Biochemist: A phenylalanine on one helix of the target sits among several hydrophobic side chains of our minibinder. The target is the transcriptional regulator MraZ from Bacteroidota: MTTFIGDYPCKADSKGRIMLPSALKKQMAGAVQDRFVVKKDIFEKCLVLFPFDEWERQIKILRSKINPYNREHNKFLREFYKGTAEITLDGNNRMLIPRRLLEWAGILSGDVILAGQDGRILVLDKNTYESAGMKEDDFASLAEKILGGTPNEMNND

The binder starts as: SKMMALMEKVLDTVEARLRALDPNDPAVKALMARLRAIRKHVRAGKVSAKNFLVNLEAMMQDLRPVEIRELKERKAKKGGKSS

This is the structural model for those sequences.
């Protein structure tokens, strides 16, 4: 299973092409390494880039949780797929992201961040990403919550 | 930086929890490798606070089941097996 780590500043050219950083490509574990799916994030105003085998895996999981006779599930599924595009890397490891998706995500300059997020990569405007820095106290509080849900208590030994 | 020091402290906590588990468990080995990779990126300044927390949450989702499994195994051994 591929796990992407790290934030990588990238440049998008006037056509919306971005070179995939070699450090991220080296983290790919699947057999299909030149095909991706890009979509709008459900929660944040950014794009999500899936390796194609991760996309297929996620779709399989999603469909296993969908009741095809439930109207709300079908509405969610329709919104999940909205604006999705398949991308194939070119010979220089560049991906062409449709301009409509870049504009939707607020990626108006050529300065982007590709940020690893488990099995997928976020695509964000660099200035927005850097200006949304987290204060140390907020970080510490959130980290403590994430760590605190564990069975680390004394075990009658 | 101060943020980097905080990230390192969090990773030290996770590492301590991993070291309390069976080092021969393939899941523990994989989690330790992930922790080392995250620490390398933190030291290189290539991880934001937000991205660190996303990776931390993903790591903890995989760690908790291992901890729960070992806790149950220790309980079962303590709870009435042969002397």
């Amino acid at each position: 299973m591929t796990t992407f780590i790290g934030d990588y500043p990238c440049k998008a050219d006037s056509k919306g092409r971005i070179m995939l950083p070699s450090a991220l490509k080296k983290q790919m574990a699947g057999a299909v390494q030149d095909r991706f799916v890009v979509k709008k994030d459900i929660f944040e105003k950014c794009l999500v880039l899936f390796p194609f085998d991760e996309w297929e895996r996620q779709i399989k999981i999603l469909r296993s949780k969908i009741n095809p006779y439930n109207r709300e599930h079908n509405k969610f599924l329709r919104e999940f797929y909205k604006g999705t595009a398949e991308i194939t890397l070119d010979g220089n490891n560049r991906m062409l992201i449709p301009r409509r998706l870049l504009e939707w995500a607020g990626i108006l300059s050529g300065d982007v961040i590709l940020a690893g997020q488990d099995g997928r990569i976020l695509v964000l405007d660099k200035n927005t990403y850097e200006s949304a820095g987290m204060k140390e106290d907020d970080f510490a509080s959130l980290a403590e919550k994430i760590l605190g849900g564990t069975p680390n208590e004394m075990n009658n030994d | 930086s101060k943020m980097m020091a905080l990230m390192e402290k969090v990773l030290d906590t996770v590492e301590a929890r991993l070291r309390a588990l069976d080092p021969n468990d393939p899941a523990v080995k994989a989690l330790m490798a992930r922790l080392r990779a995250i620490r390398k990126h933190v030291r290189a300044g290539k991880v934001s606070a937000k991205n660190f927390l996303v990776n931390l949450e993903a790591m903890m989702q995989d760690l908790r089941p291992v901890e729960i499994r070992e806790l149950k195994e220790r309980k079962a051994k303590k709870g009435g097996k042969s002397s």

Structural biologist: That is the target's F139, which forms a hydrophobic patch with I146 and L147. A more polar region surrounds its D7. Every structure and outcome here is computed, with no binding measurements behind it. Each mutant is compared with the template, the best binder so far.

Biochemist: Take K to R at position 46 with L to Y at position 56. K46 pairs backbones with target D7, and L56 rests on target A143, I146 and L147. How do you classify it?

Structural biologist: Affinity-reducing, by prediction. No reliable pose emerges, so the contacts cannot explain it.

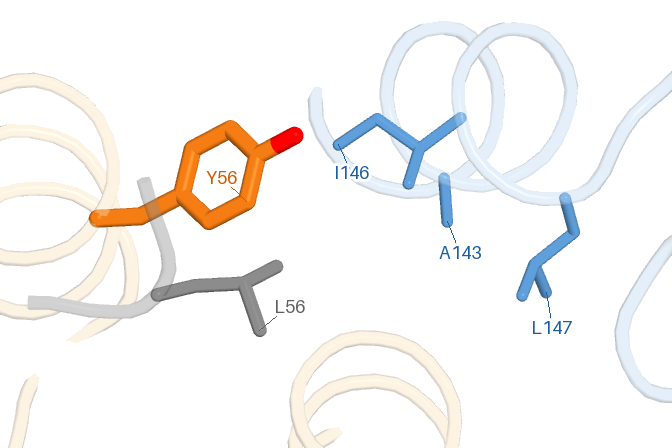
L to Y at position 56 near target A143, I146 and L147, with the old side chain gray, the new one orange and target residues blue. Dashes in these pictures mark polar contacts in a single prediction; the text counts only contacts that most of the models share.

Biochemist: L71 only grazes target N155. What does L to H at position 71 do?

Structural biologist: Nothing notable; predicted binding holds steady. H71 meets target M154, a peripheral contact that seems to add little.

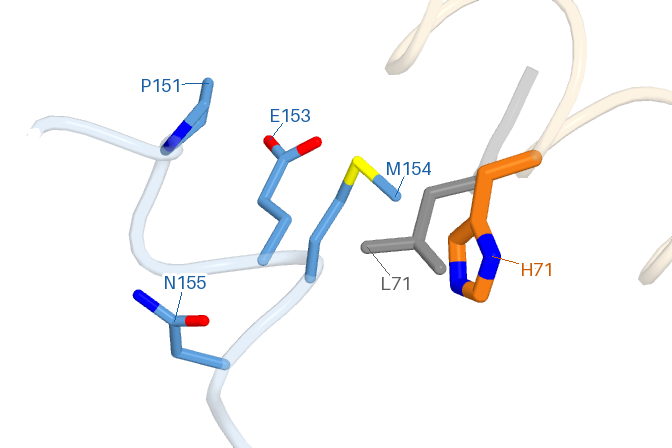
L to H at position 71, near target M154 and N155.

Biochemist: N51 hydrogen-bonds to target D7 and the G116 backbone. What happens with N to S at position 51?

Structural biologist: Predicted binding rises sharply, making this the template. S51 bonds to target D7 and Q117. Binder S48 loses its bond to target Y129, but R34, K46 and V47 gain contact with target T3, Y8 and I5, respectively. The shorter side chain may let the surfaces settle closer.

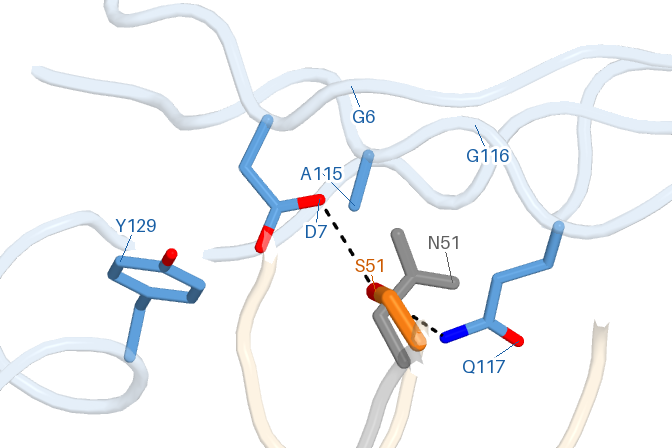
N to S at position 51, among target D7, G116 and Q117.

Biochemist: V54 lies against target Q117. How does V to A at position 54 classify?

Structural biologist: As affinity-reducing in the model. Alanine still reaches Q117, but binder S51 loses its bond there, so valine perhaps holds that glutamine in place.

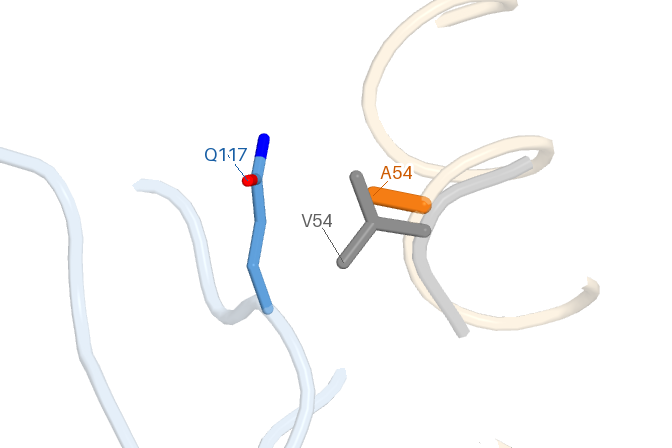
V to A at position 54, beside target Q117.

Biochemist: H41 touches target I5, G6 and Y8, hydrogen-bonding to Y8 and the I5 backbone. What does H to F at position 41 do?

Structural biologist: It greatly weakens predicted binding. Phenylalanine still covers I5 and G6, but its ring cannot make those hydrogen bonds, which is the likely cost.

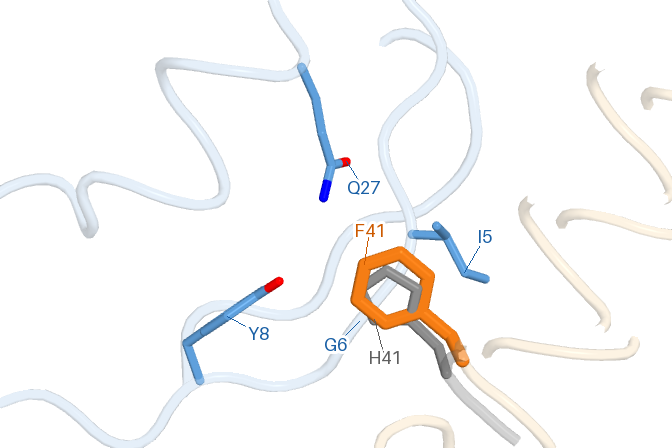
H to F at position 41, near target I5, G6 and Y8.

Biochemist: L53 nestles among target M134, F139, L142, A143 and I146. What happens with L to I at position 53?

Structural biologist: Binding is expected to stay put. Isoleucine loses M134 but keeps the rest, which apparently suffices.

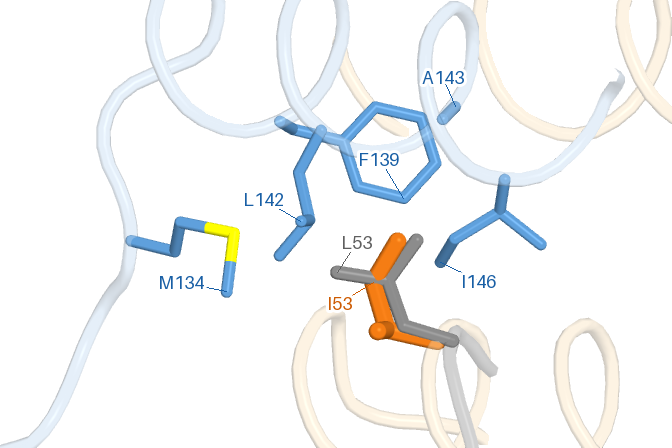
L to I at position 53, among target M134, F139, L142, A143 and I146.

Biochemist: Classify S to W at position 48 with S to Y at position 51. Both serines bond to target D7; S48 also touches target Y129, and S51 bonds to Q117.

Structural biologist: Strongly affinity-reducing, as modelled. W48 reaches target L122 and L124, and Y51 bonds to the backbone of target F4 and I5. However, the serine hydroxyl bonds to D7 disappear, as does binder R34's salt bridge with target D118. Either ring could be crowding the site.

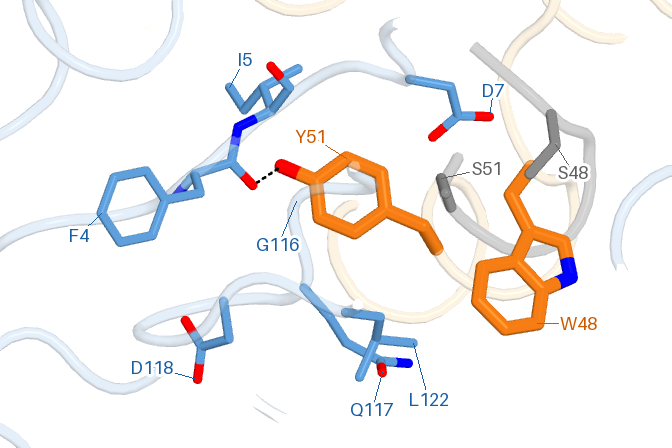
S to W at position 48 and S to Y at position 51, near target I5, D7, Q117 and L122.

Biochemist: M7 touches target F139, and A58 touches target D118. What does M to L at position 7 with A to V at position 58 do?

Structural biologist: It weakens predicted binding greatly. Both keep their partners, but binder R34 loses its salt bridge with D118. Valine's bulk may interfere, though I cannot separate the replacements.

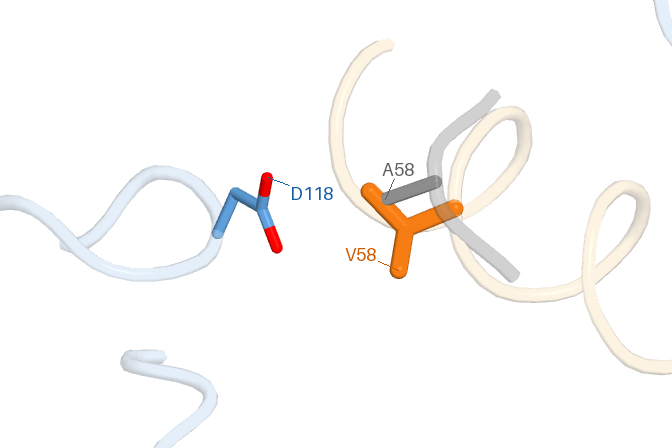
A to V at position 58, beside target D118.

Biochemist: Back to S48, against target D7 and Y129. What happens with S to E at position 48?

Structural biologist: Binding likely goes down. The backbone bond to D7 survives, but a negative charge replaces the hydroxyl beside that aspartate and probably repels it.

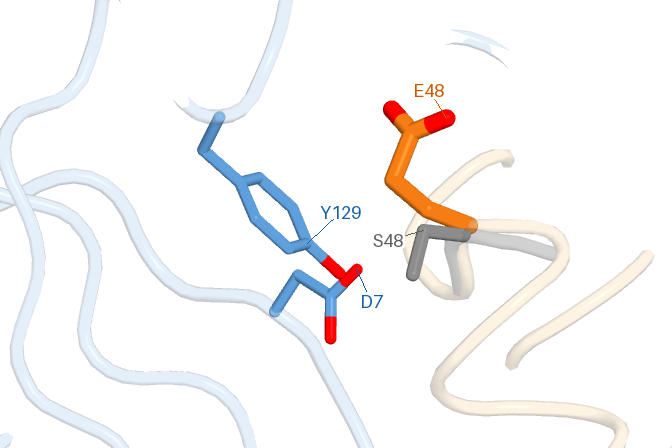
S to E at position 48, near target D7 and Y129.

Biochemist: R17 bonds to the backbone of target L147, and V47 touches target I5. Classify R to I at position 17 with V to R at position 47.

Structural biologist: Predicted to be strongly affinity-reducing. The binder finds no convincing placement, leaving the cause open.

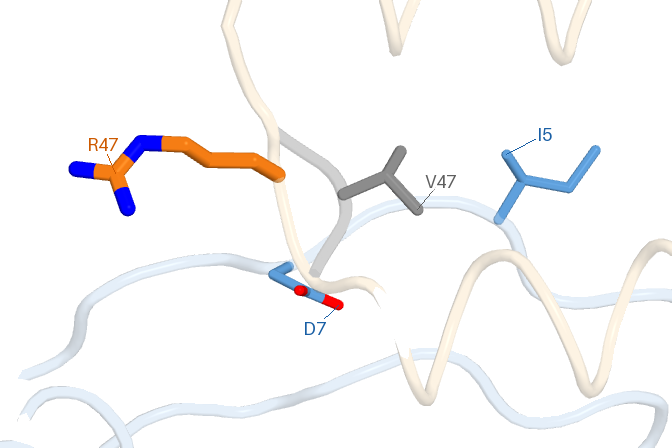
V to R at position 47, near target I5 and D7.

Biochemist: F52 leans on target F139. What does F to I at position 52 do?

Structural biologist: It weakens computed binding. I52 still touches F139, but binder V10 shifts from target L147 to A143, and binder N55 loses target I5 and G116. The ring probably fills this space better.

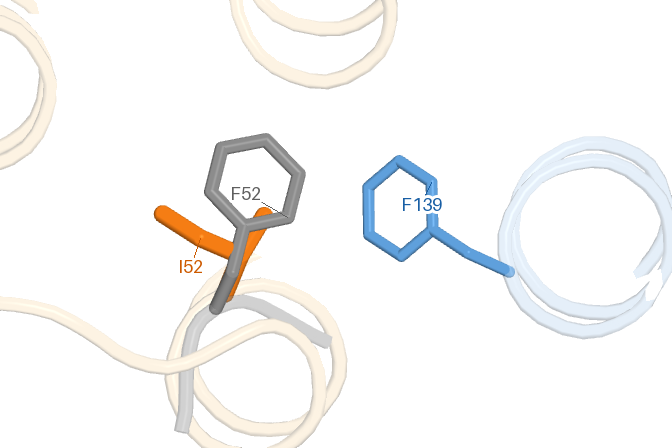
F to I at position 52, beside target F139.

Biochemist: What happens with S to V at position 48, again giving up the serine that bonds to target D7?

Structural biologist: Predicted binding falls steeply. Valine keeps the backbone bond and the contact with target Y129. Since it is uncharged, the missing hydroxyl or added bulk looks like the problem shared by all the replacements here.

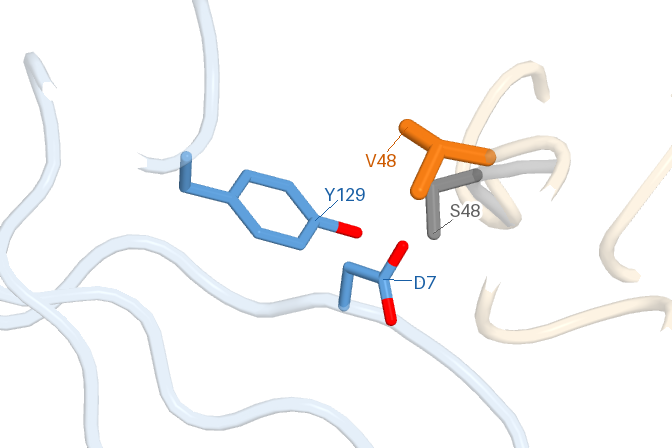
S to V at position 48, near target D7 and Y129.

Biochemist: N55 touches target I5 and bonds to the G116 and D118 backbone; R64 skims target I146 to G148. Classify N to S at position 55 with R to M at position 64.

Structural biologist: Affinity-reducing, by prediction. M64 meets target G149, while S55 hardly reaches F4 and I5. Serine may be too short, but either replacement could be responsible.

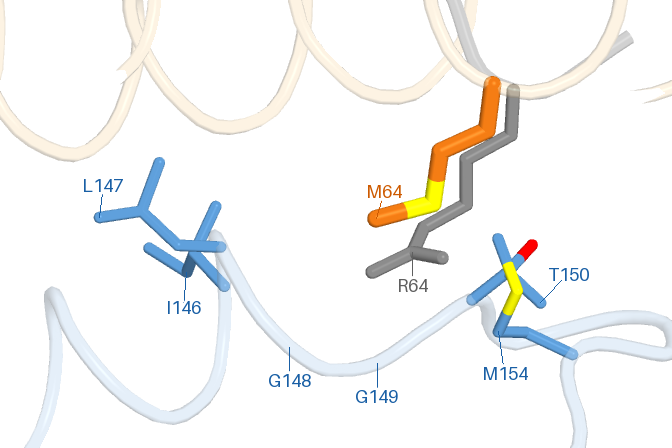
R to M at position 64, near target I146, L147, G148 and G149.

Biochemist: What does N to L at position 55 with M to L at position 59 do? N55 has those same partners, and M59 has no lasting target contact.

Structural biologist: It strengthens predicted binding and becomes the template, retaining S51. L55 gives up the hydrogen bonds and lies against target I5 and D118, while L59 makes no consistent contact. Hydrophobic packing on I5 is a plausible reason, though L59 may contribute.

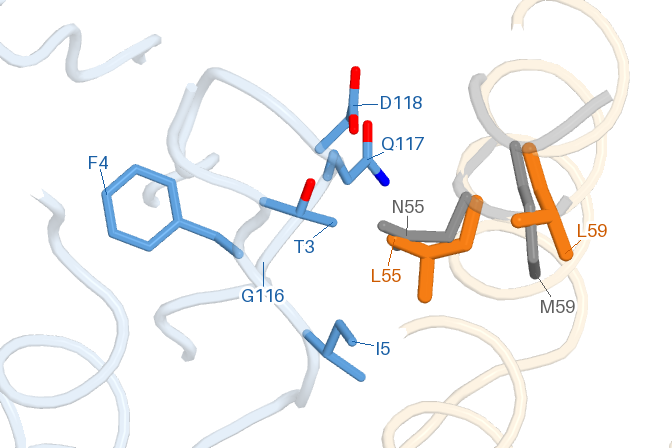
N to L at position 55 and M to L at position 59, with target I5, G116 and D118.

Biochemist: With L55 now on target I5 and D118, what happens with L to K at position 55?

Structural biologist: Binding likely drops a long way. Lysine touches I5 and bonds to the target's G116 backbone, yet forms no salt bridge with D118, and binder I38 loses I5. A charge seems poorly accommodated here.

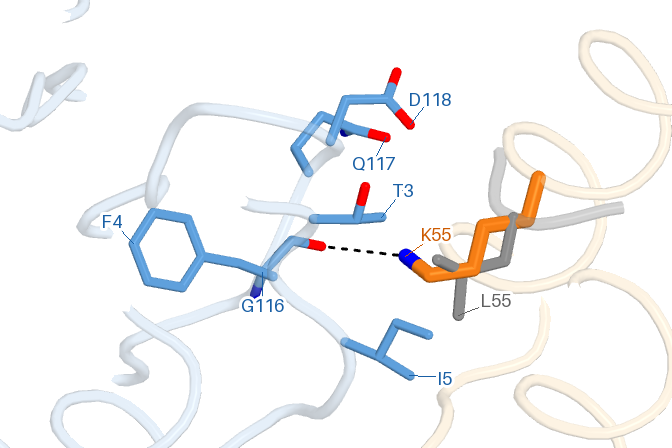
L to K at position 55, near target I5, G116 and D118.

Biochemist: Classify M to Q at position 7 with A to G at position 58, where the old residues touch target F139 and D118, respectively.

Structural biologist: Neutral in the model. Q7 still meets F139, and G58 just brushes D118. Neither original side chain seems essential, unless the effects cancel.

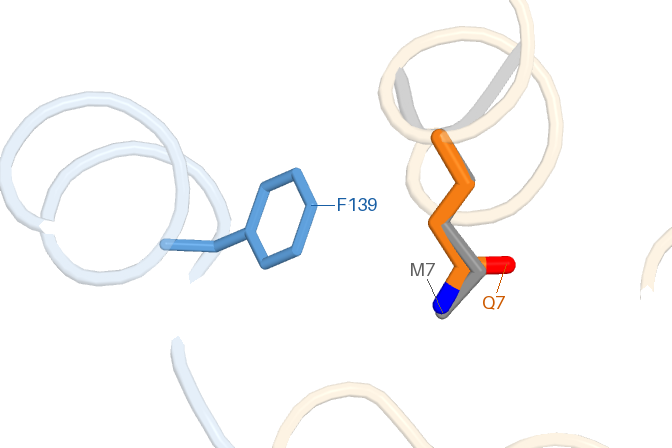
M to Q at position 7, beside target F139.

Biochemist: A16 has no regular target partner. What does A to S at position 16 do?

Structural biologist: Predicted binding holds steady, presumably because serine also stays clear of the target.

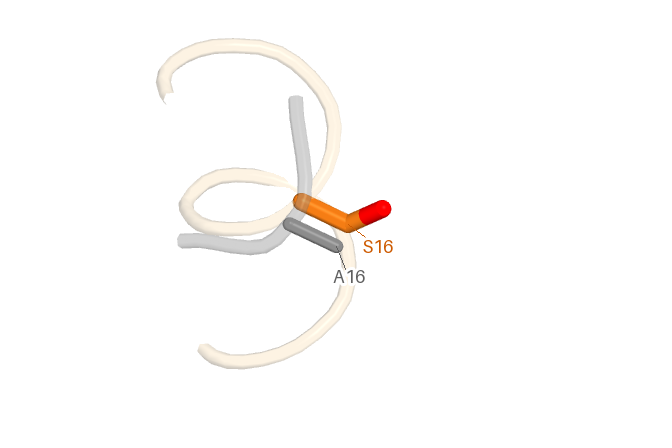
A to S at position 16, with no target residue close enough to draw.

Biochemist: What happens with L to F at position 55, replacing the leucine on target I5 and D118?

Structural biologist: Binding is expected to fall sharply. The ring touches target T3 and I5 but loses D118, suggesting that shape matters as well as hydrophobicity.

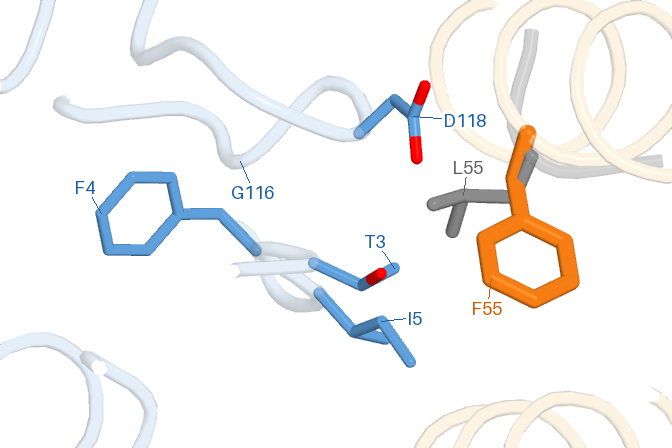
L to F at position 55, near target T3, I5 and D118.

Biochemist: E70 makes no stable target contact. Classify E to Q at position 70.

Structural biologist: Neutral, as computed. Glutamine finds no partner either, so the charge probably matters little.

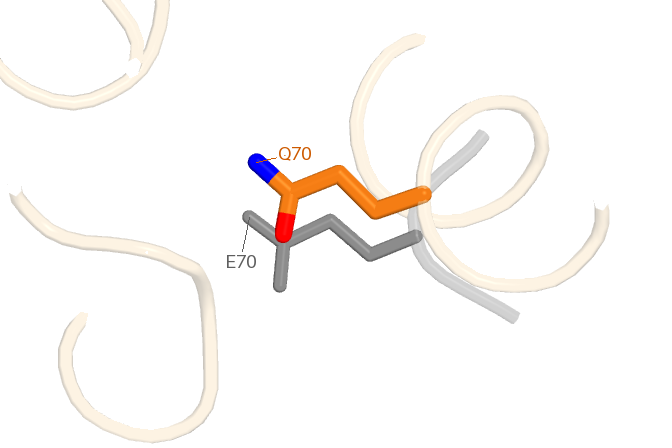
E to Q at position 70, with no target residue near enough to show.

Biochemist: Which design comes out best?

Structural biologist: The one with N to S at position 51, N to L at position 55 and M to L at position 59. It is predicted to bind far better than the start, with a confidently modelled interface: SKMMALMEKVLDTVEARLRALDPNDPAVKALMARLRAIRKHVRAGKVSAKSFLVLLEALMQDLRPVEIRELKERKAKKGGKSS

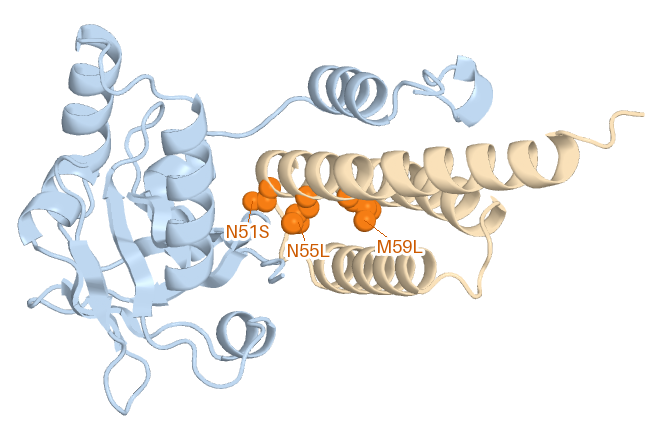
The final complex, with the target pale blue, the binder pale orange and side chains that differ from the start as orange spheres.

Biochemist: What does this target want from a binder?

Structural biologist: The predictions favor hydrophobic cover over target F139, I146 and L147, supplied by binder F52, L53, L56, M60 and the first helix. Position 52 prefers its ring to isoleucine, whereas 53 accepts isoleucine. Around target D7, they favor small hydrogen-bonding serines at binder positions 48 and 51, with H41 bonding to target I5 and Y8. Binder V54 suits target Q117, and L55 fits between target I5 and D118. They disfavor bulk or negative charge at 48, phenylalanine at 41, alanine at 54, and lysine or phenylalanine at 55.